The target is a putative transcriptional regulator from Chromatiaceae, possibly a single domain of it.

Target sequence: MKPTYRLVRLAEGMGRTGLGRSAFYAAISDGFLPKPVKLGRASAWPEHELDSVVAAMIRGDSPELLRDLVRRLHAERAHCGRDIAMPG

Starting nanobody (VHH), numbered sequentially along the chain: QVQLVETGGGLVQTGGSLRLSCKASGRTYGTTSMGWFRQAPGKERDFVAKITIGFGFTTYADSVKGRFTISRDNASNMVYLLMNNLKPEDTAVYYCAAREGPSEEGKYEEDYNYWGQGTQVTVSS

Predicted complex (target, then binder):
């Protein structure tokens, strides 16, 4: 099977993180969840970015590590699906 | 606008426990964290504890670590401060506070946008 990318909408994002609507947006505003990708007026979130944050929460990562993760996830968006570097 | 109302203050003996509650109402969706401060007579407002609204990360002043627990109920917009093993030096007016926007700190009075009216906690020997 080939890997695919998915964008998920708010209801699924809330379900994956276990957060209610207000907590979900508070977490985005506080830098603990990635900002949405806009599809016209609609908001969606990359599935793998939400999963990365959930994994970090399962590990018990500190708040600072979580904000660092989100910053890296945002930075990686510009190169999604592109080869940046290949180890030797 | 966010409105904050504290309850649960009172008189308790040294070694006793109290639980303070803070209900947030109004336009709360912009709030990223809530906290508790306290002000003893003749002193400035001092940080006690904070909790983030999203994932519930907590921060405590050193003087209360291990004795106080801040918690939150997402469904009811309630924040609680459970105070165990109270000491006379914990006597103060306790204020609930709410912050809008991201912050890595939130330990100072000026970091918070909204304040409750305060509830008195008195710890007798």

All structures and binding effects described here were inferred by computation, not observed in experiments.

## Candidate 1: P102R

The starting design served as the first reference. Its CDR3 residue Pro102, which lay against the target's Asp30, was replaced with arginine. Predicted binding was stronger, and this candidate became the reference.

Arg102 packed against the target's Arg67, and the binder's Glu104 gained a salt bridge to that same residue. These contacts may have outweighed the cost of placing a positive charge near the target's Arg67 and Arg71.

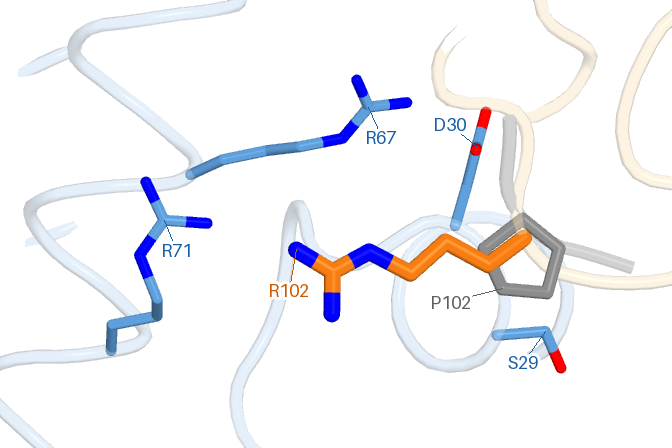
P102R is shown with the old side chain in gray, the new one in orange, and target residues Ser29, Asp30, Arg67 and Arg71 in blue. Each close-up shows one of several predicted models, with close polar atoms joined by dashes; the text follows the consensus of the predictions, so the two can differ.

## Candidate 2: F57L/S103T

In CDR2, the binder's Phe57 rested on the target's Phe32, Met57, Pro63 and Leu66. In CDR3, Ser103 made backbone hydrogen bonds to the target's Asp30 and Arg67. Replacing them with leucine and threonine scored far below the reference.

No reliable binding arrangement emerged. Leucine may have covered the hydrophobic patch poorly, or branched threonine may have disturbed the loop; the pair did not separate these possibilities.

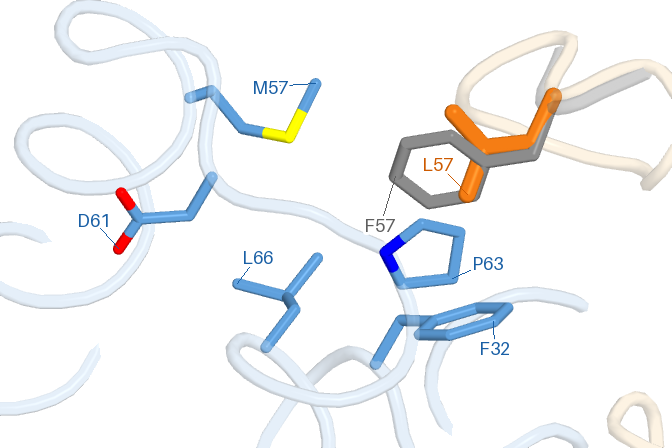
F57L is overlaid on the earlier design's pose, beside target residues Phe32, Met57, Pro63 and Leu66.

## Candidate 3: F57W

Tryptophan put a larger aromatic ring in place of the binder's Phe57, on the patch formed by the target's Phe32, Met57, Pro63 and Leu66. The substitution was predicted to be deleterious and was not kept.

Trp57 touched the same four residues, so the contacts did not explain the decline. The bulkier indole may simply have fitted them less well.

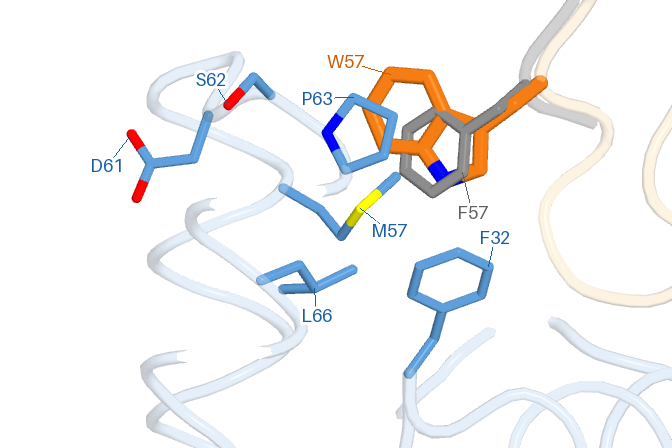
F57W is shown with target residues Phe32, Met57, Pro63 and Leu66.

## Candidate 4: G54V/F55L

This candidate altered two neighbors in CDR2. Gly54 only grazed the target's Leu19, Ala23, Ala26 and Ala27, whereas Phe55 packed extensively against its Leu19, Ala27, Phe32, Leu33, Val53, Met57 and Leu66. With valine and leucine in their places, predicted binding was much weaker.

The complex could not be modelled with confidence. Valine added bulk where there had been no side chain, while leucine removed the ring from a broad hydrophobic site. Either could have been responsible.

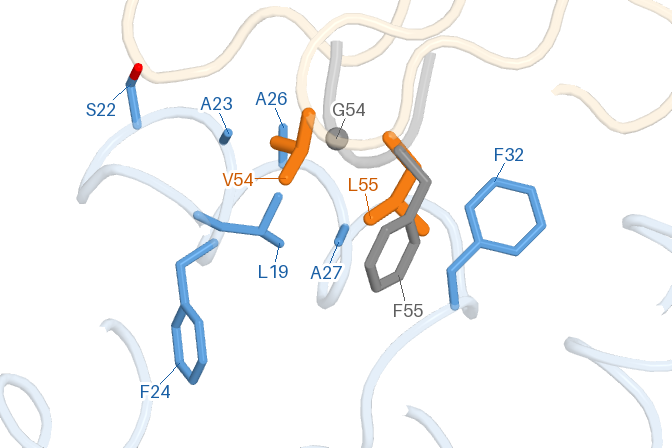
G54V/F55L is superimposed on the earlier design's pose, with target residues including Leu19, Ala23, Ala26, Ala27 and Phe32.

## Candidate 5: F55L/F57S

The binder's Phe55 and Phe57, which shared contacts with the target's Phe32, Met57 and Leu66, became leucine and serine. The candidate scored well below the reference.

Its position on the target was uncertain. Losing both rings, one to a small polar residue, probably removed much of the hydrophobic packing, although the cost of each substitution was unresolved.

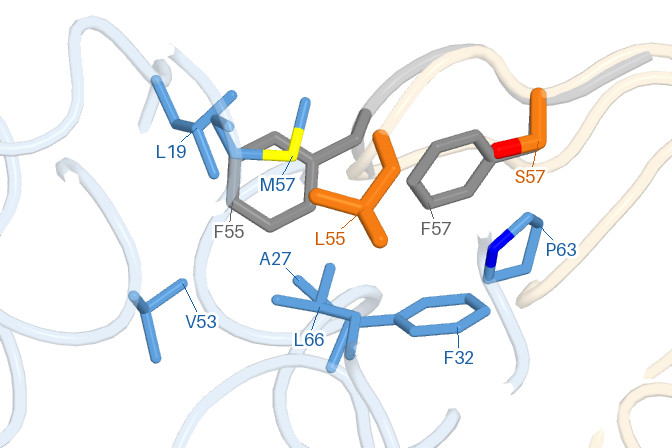
F55L/F57S is placed on the earlier design's pose, among target residues including Leu19, Phe32, Met57, Pro63 and Leu66.

## Candidate 6: T32W

The binder's Thr32, in CDR1, sat against the target's Ser29 and Asp30. Exchanging it for tryptophan was expected to hurt binding severely.

The prediction gave no dependable placement for the nanobody. Threonine is small and polar, like the two residues it faced, and there was plausibly no room for an indole.

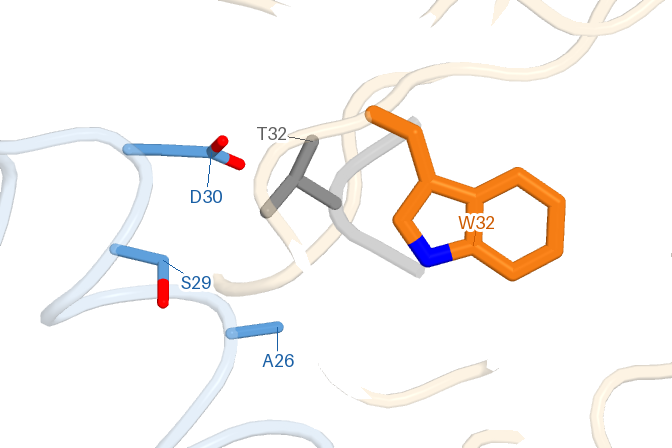
T32W is shown near target residues Ala26, Ser29 and Asp30.

## Candidate 7: R102Q/E104K

Two CDR3 charges changed together. Arg102, which touched the target's Arg67 and lay near its Arg71, became neutral glutamine. Glu104, which formed a salt bridge with the target's Arg67, became lysine. The pair was predicted to be beneficial, and both substitutions were carried forward as the new reference.

Gln102 packed against the target's Asp30 and Arg67, while Lys104 made no consistent contact with the target. Glutamine may have suited this spot because its neutral amide can sit beside both an acid and a base without repulsion. Neither substitution was tested alone, so neither could be credited, but the salt bridge was evidently dispensable in this combination.

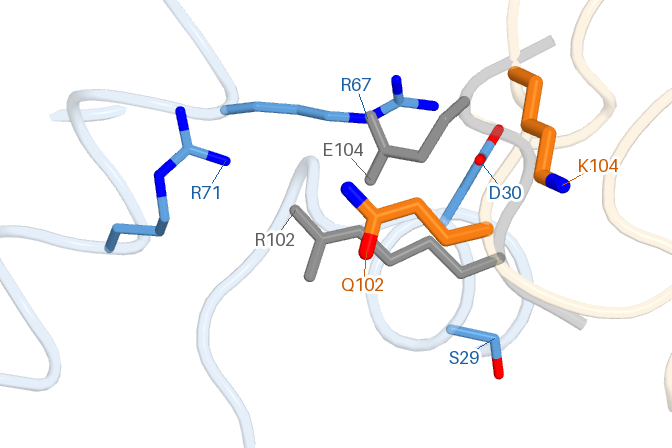
R102Q/E104K is shown with target residues Ser29, Asp30, Arg67 and Arg71.

## Candidate 8: F57M

Flexible methionine replaced the binder's Phe57, whose ring covered the target's Phe32, Met57, Pro63 and Leu66. Predicted binding became far weaker.

The methionine retained three of those partners but no longer reached the target's Met57. The binder's Phe55 also lost its contact with the target's Leu66. This suggested that the ring at position 57 both filled its own site and helped seat its neighbor.

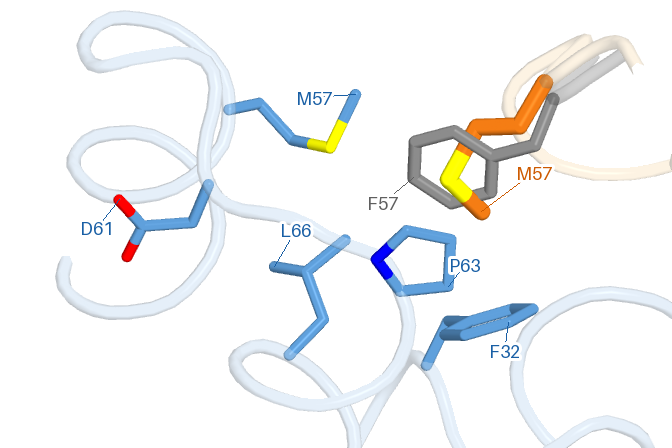
F57M is shown against target residues Phe32, Met57, Pro63 and Leu66.

## Candidate 9: G54M

The binder's Gly54, in light contact with the target's Leu19, Ala23, Ala26 and Ala27, was changed to methionine. This single substitution was predicted to be highly deleterious.

No convincing complex was obtained. Sparse contacts did not necessarily mean spare room: glycine may have let CDR2 approach the target helix closely, or allowed a backbone shape that other residues disfavor.

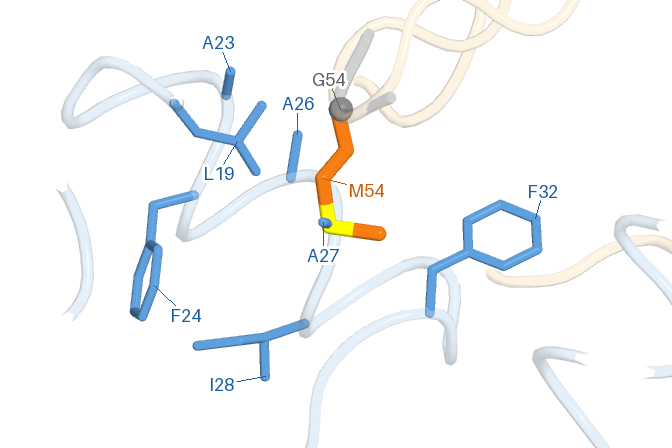
G54M is overlaid on the earlier design's pose, with target residues including Leu19, Ala23, Ala26 and Ala27.

## Candidate 10: F55W

The binder's Phe55 occupied the site lined by the target's Leu19, Ala27, Phe32, Leu33, Val53, Met57 and Leu66. With tryptophan there, the candidate scored below the reference.

Trp55 reached the target's Thr17, packing against it and hydrogen bonding to its backbone, but lost Ala27 and Leu66. The larger ring seemed to sit differently, and the new hydrogen bond apparently did not repay the lost hydrophobic contacts.

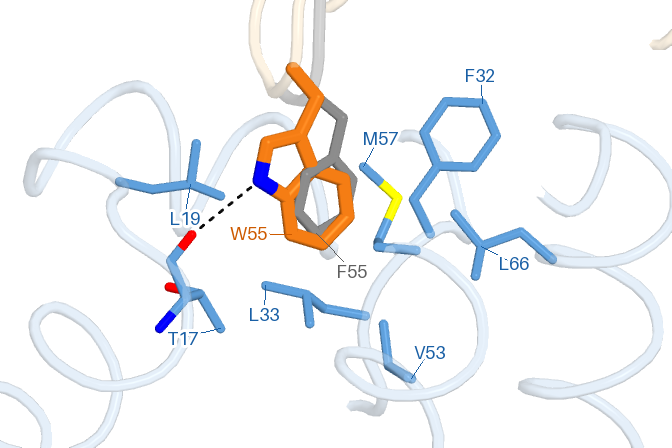
F55W is shown among target residues including Thr17, Leu19, Phe32, Leu33 and Leu66.

## Candidate 11: T32Y

Tyrosine replaced the binder's Thr32 opposite the target's Ser29 and Asp30, keeping a hydroxyl but mounting it on an aromatic ring. The candidate scored far below the reference.

As with tryptophan, the modelled docking was unreliable. The two results together pointed to a size limit that a polar tip could not overcome.

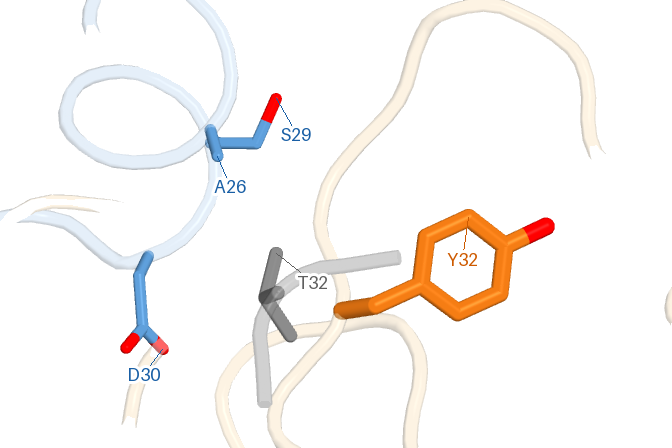
T32Y is shown beside target residues Ala26, Ser29 and Asp30.

## Candidate 12: T32G/G54Y

The binder's Thr32, next to the target's Ser29 and Asp30, lost its side chain. Gly54, which brushed the target's Leu19 and nearby alanines, gained a tyrosine ring. Together they were expected to hurt binding greatly.

The nanobody had no well-defined position on the target. Given the result with methionine at 54, tyrosine could have sufficed to cause this, leaving the effect of glycine at 32 unknown.

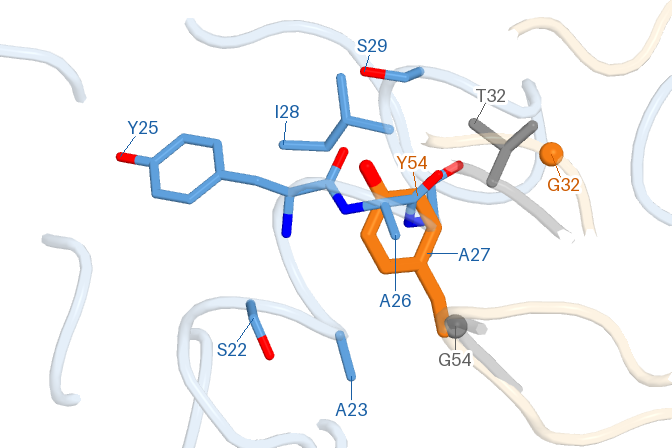
T32G/G54Y is superimposed on the earlier design's pose, with target residues including Ala23, Ala26, Ala27 and Ser29.

## Candidate 13: F55R/S103V

Arginine replaced the binder's Phe55 in the hydrophobic site around the target's Leu19, Phe32 and Leu33. Valine replaced Ser103, which made a backbone hydrogen bond to the target's Arg67. Predicted binding was much weaker.

No trustworthy interface was modelled. Burying a charge among nonpolar side chains is costly, making arginine the likelier cause, although valine could also have distorted CDR3.

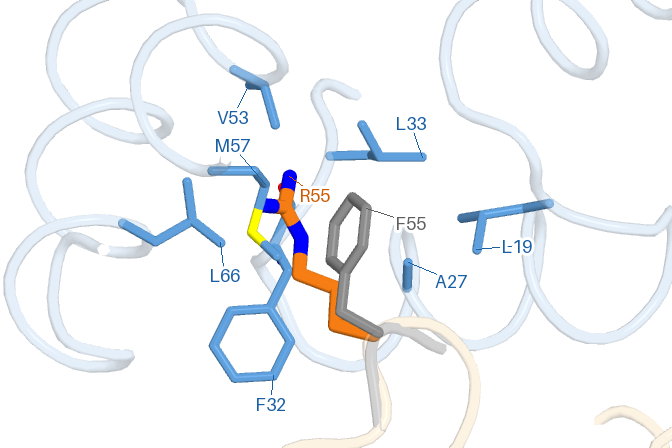
F55R is placed on the earlier design's pose, amid target residues including Leu19, Phe32, Leu33, Val53 and Met57.

## Candidate 14: Q102F

The binder's Gln102, in contact with the target's Asp30 and Arg67, became phenylalanine. The substitution was expected to hurt binding, and glutamine was retained.

Phe102 touched both residues, but the backbone hydrogen bond from the binder's Ser103 to the target's Arg67 disappeared. The rigid, nonpolar ring may have shifted the loop while offering little to this charged surface.

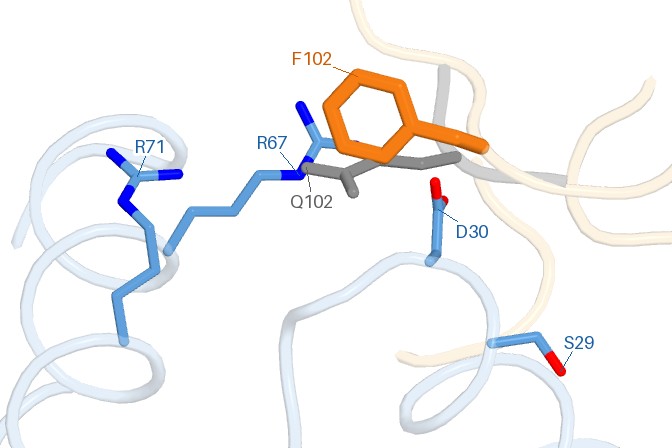
Q102F is shown with target residues Ser29, Asp30, Arg67 and Arg71.

## Candidate 15: T52H/F55W

Two CDR2 residues that touched the target's Phe32 were enlarged, Thr52 to histidine and Phe55 to tryptophan. The combination was predicted to be strongly deleterious.

The binding arrangement was left uncertain. F55W alone had scored below the same reference by less and kept a defined interface, so histidine appeared to add a penalty, at least alongside tryptophan. Crowding around the target's Phe32 was a plausible reason.

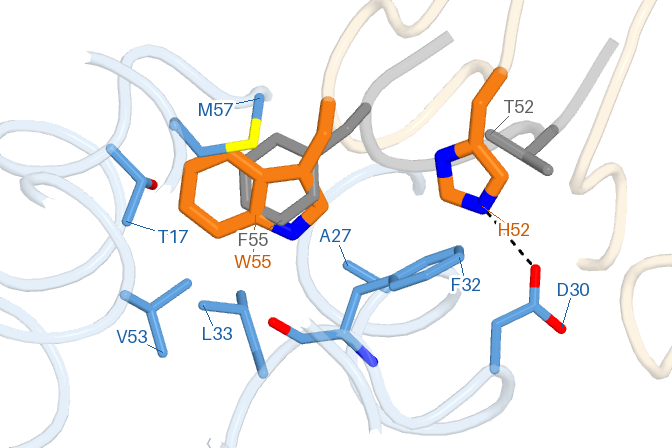
T52H/F55W is shown with target residues including Thr17, Asp30, Phe32 and Leu33.

## Candidate 16: T52V/F57S

The binder's Thr52, against the target's Phe32, became similarly sized valine. Phe57, which spanned the target's Phe32, Met57, Pro63 and Leu66, became serine. This pair scored far below the reference.

The prediction did not settle on a credible complex. Since even methionine had substituted poorly at 57, serine was the probable cause, and little could be concluded about valine at 52.

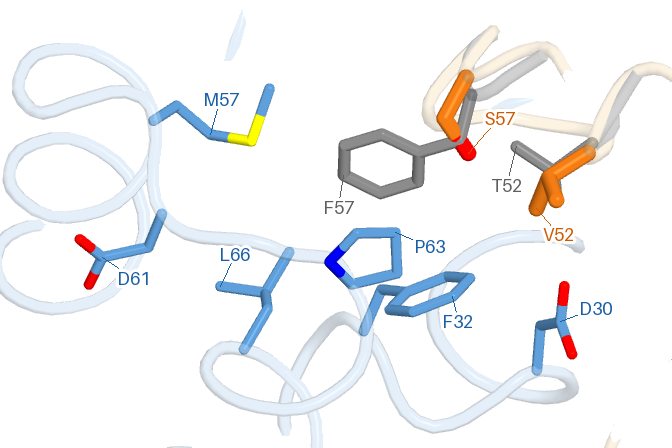
T52V/F57S is overlaid on the earlier design's pose, with target residues including Phe32, Met57, Pro63 and Leu66.

## Candidate 17: T32S/I53L

Serine replaced the binder's Thr32 beside the target's Ser29 and Asp30, and leucine replaced Ile53, which rested on the target's Ala26. The pair was predicted to be roughly neutral, and the reference was unchanged.

Ser32 kept both contacts, whereas Leu53 only skimmed the target's Ala23 and Ala26. The binder's Gly101 gained a backbone hydrogen bond to the target's Ser29. Both substitutions may have been tolerated, or small gains and losses may have cancelled.

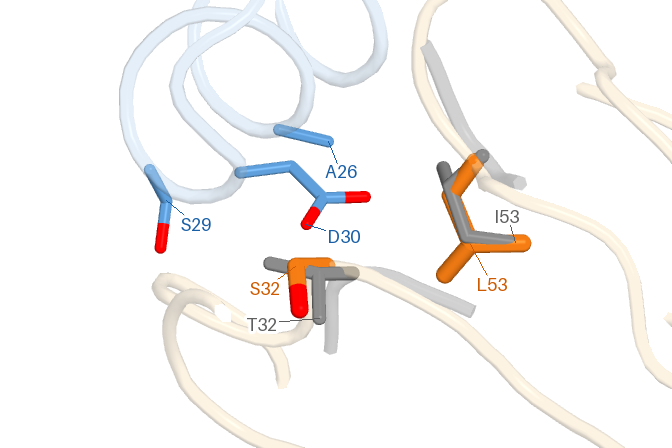
T32S/I53L is shown with target residues Ala26, Ser29 and Asp30.

## Final design and design advice

Candidate 7 was the best overall, differing from the start by P102Q/E104K. Its interface was modelled with confidence, and its predicted binding was far stronger than the starting design's.

Final sequence: QVQLVETGGGLVQTGGSLRLSCKASGRTYGTTSMGWFRQAPGKERDFVAKITIGFGFTTYADSVKGRFTISRDNASNMVYLLMNNLKPEDTAVYYCAAREGQSKEGKYEEDYNYWGQGTQVTVSS

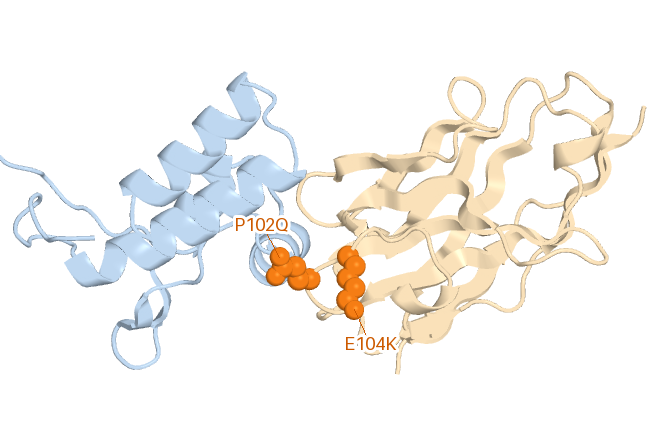
The whole final complex is shown with the target in pale blue, the binder in pale orange, and side chains that differ from the start as orange spheres.

The predictions favored phenylalanine at binder positions 55 and 57, covering the target's hydrophobic surface around Phe32, Met57 and Leu66. Tryptophan scored lower at both, and every candidate with a nonaromatic residue at either scored far lower, although only F57M was tested alone.

Around these rings, the predictions favored glycine at binder position 54 and a small polar residue at 32, facing the target's Ser29 and Asp30. Thr52 and Ile53 supplied supporting contacts, but their requirements were less well established.

In CDR3, the favored combination was neutral, polar Gln102 against the target's Asp30 and Arg67, with Lys104 and an intact backbone hydrogen bond from Ser103 to that arginine. The changes to avoid, according to the predictions, were aromatic bulk at binder positions 32 and 102, added bulk at 54, and loss of either CDR2 phenylalanine.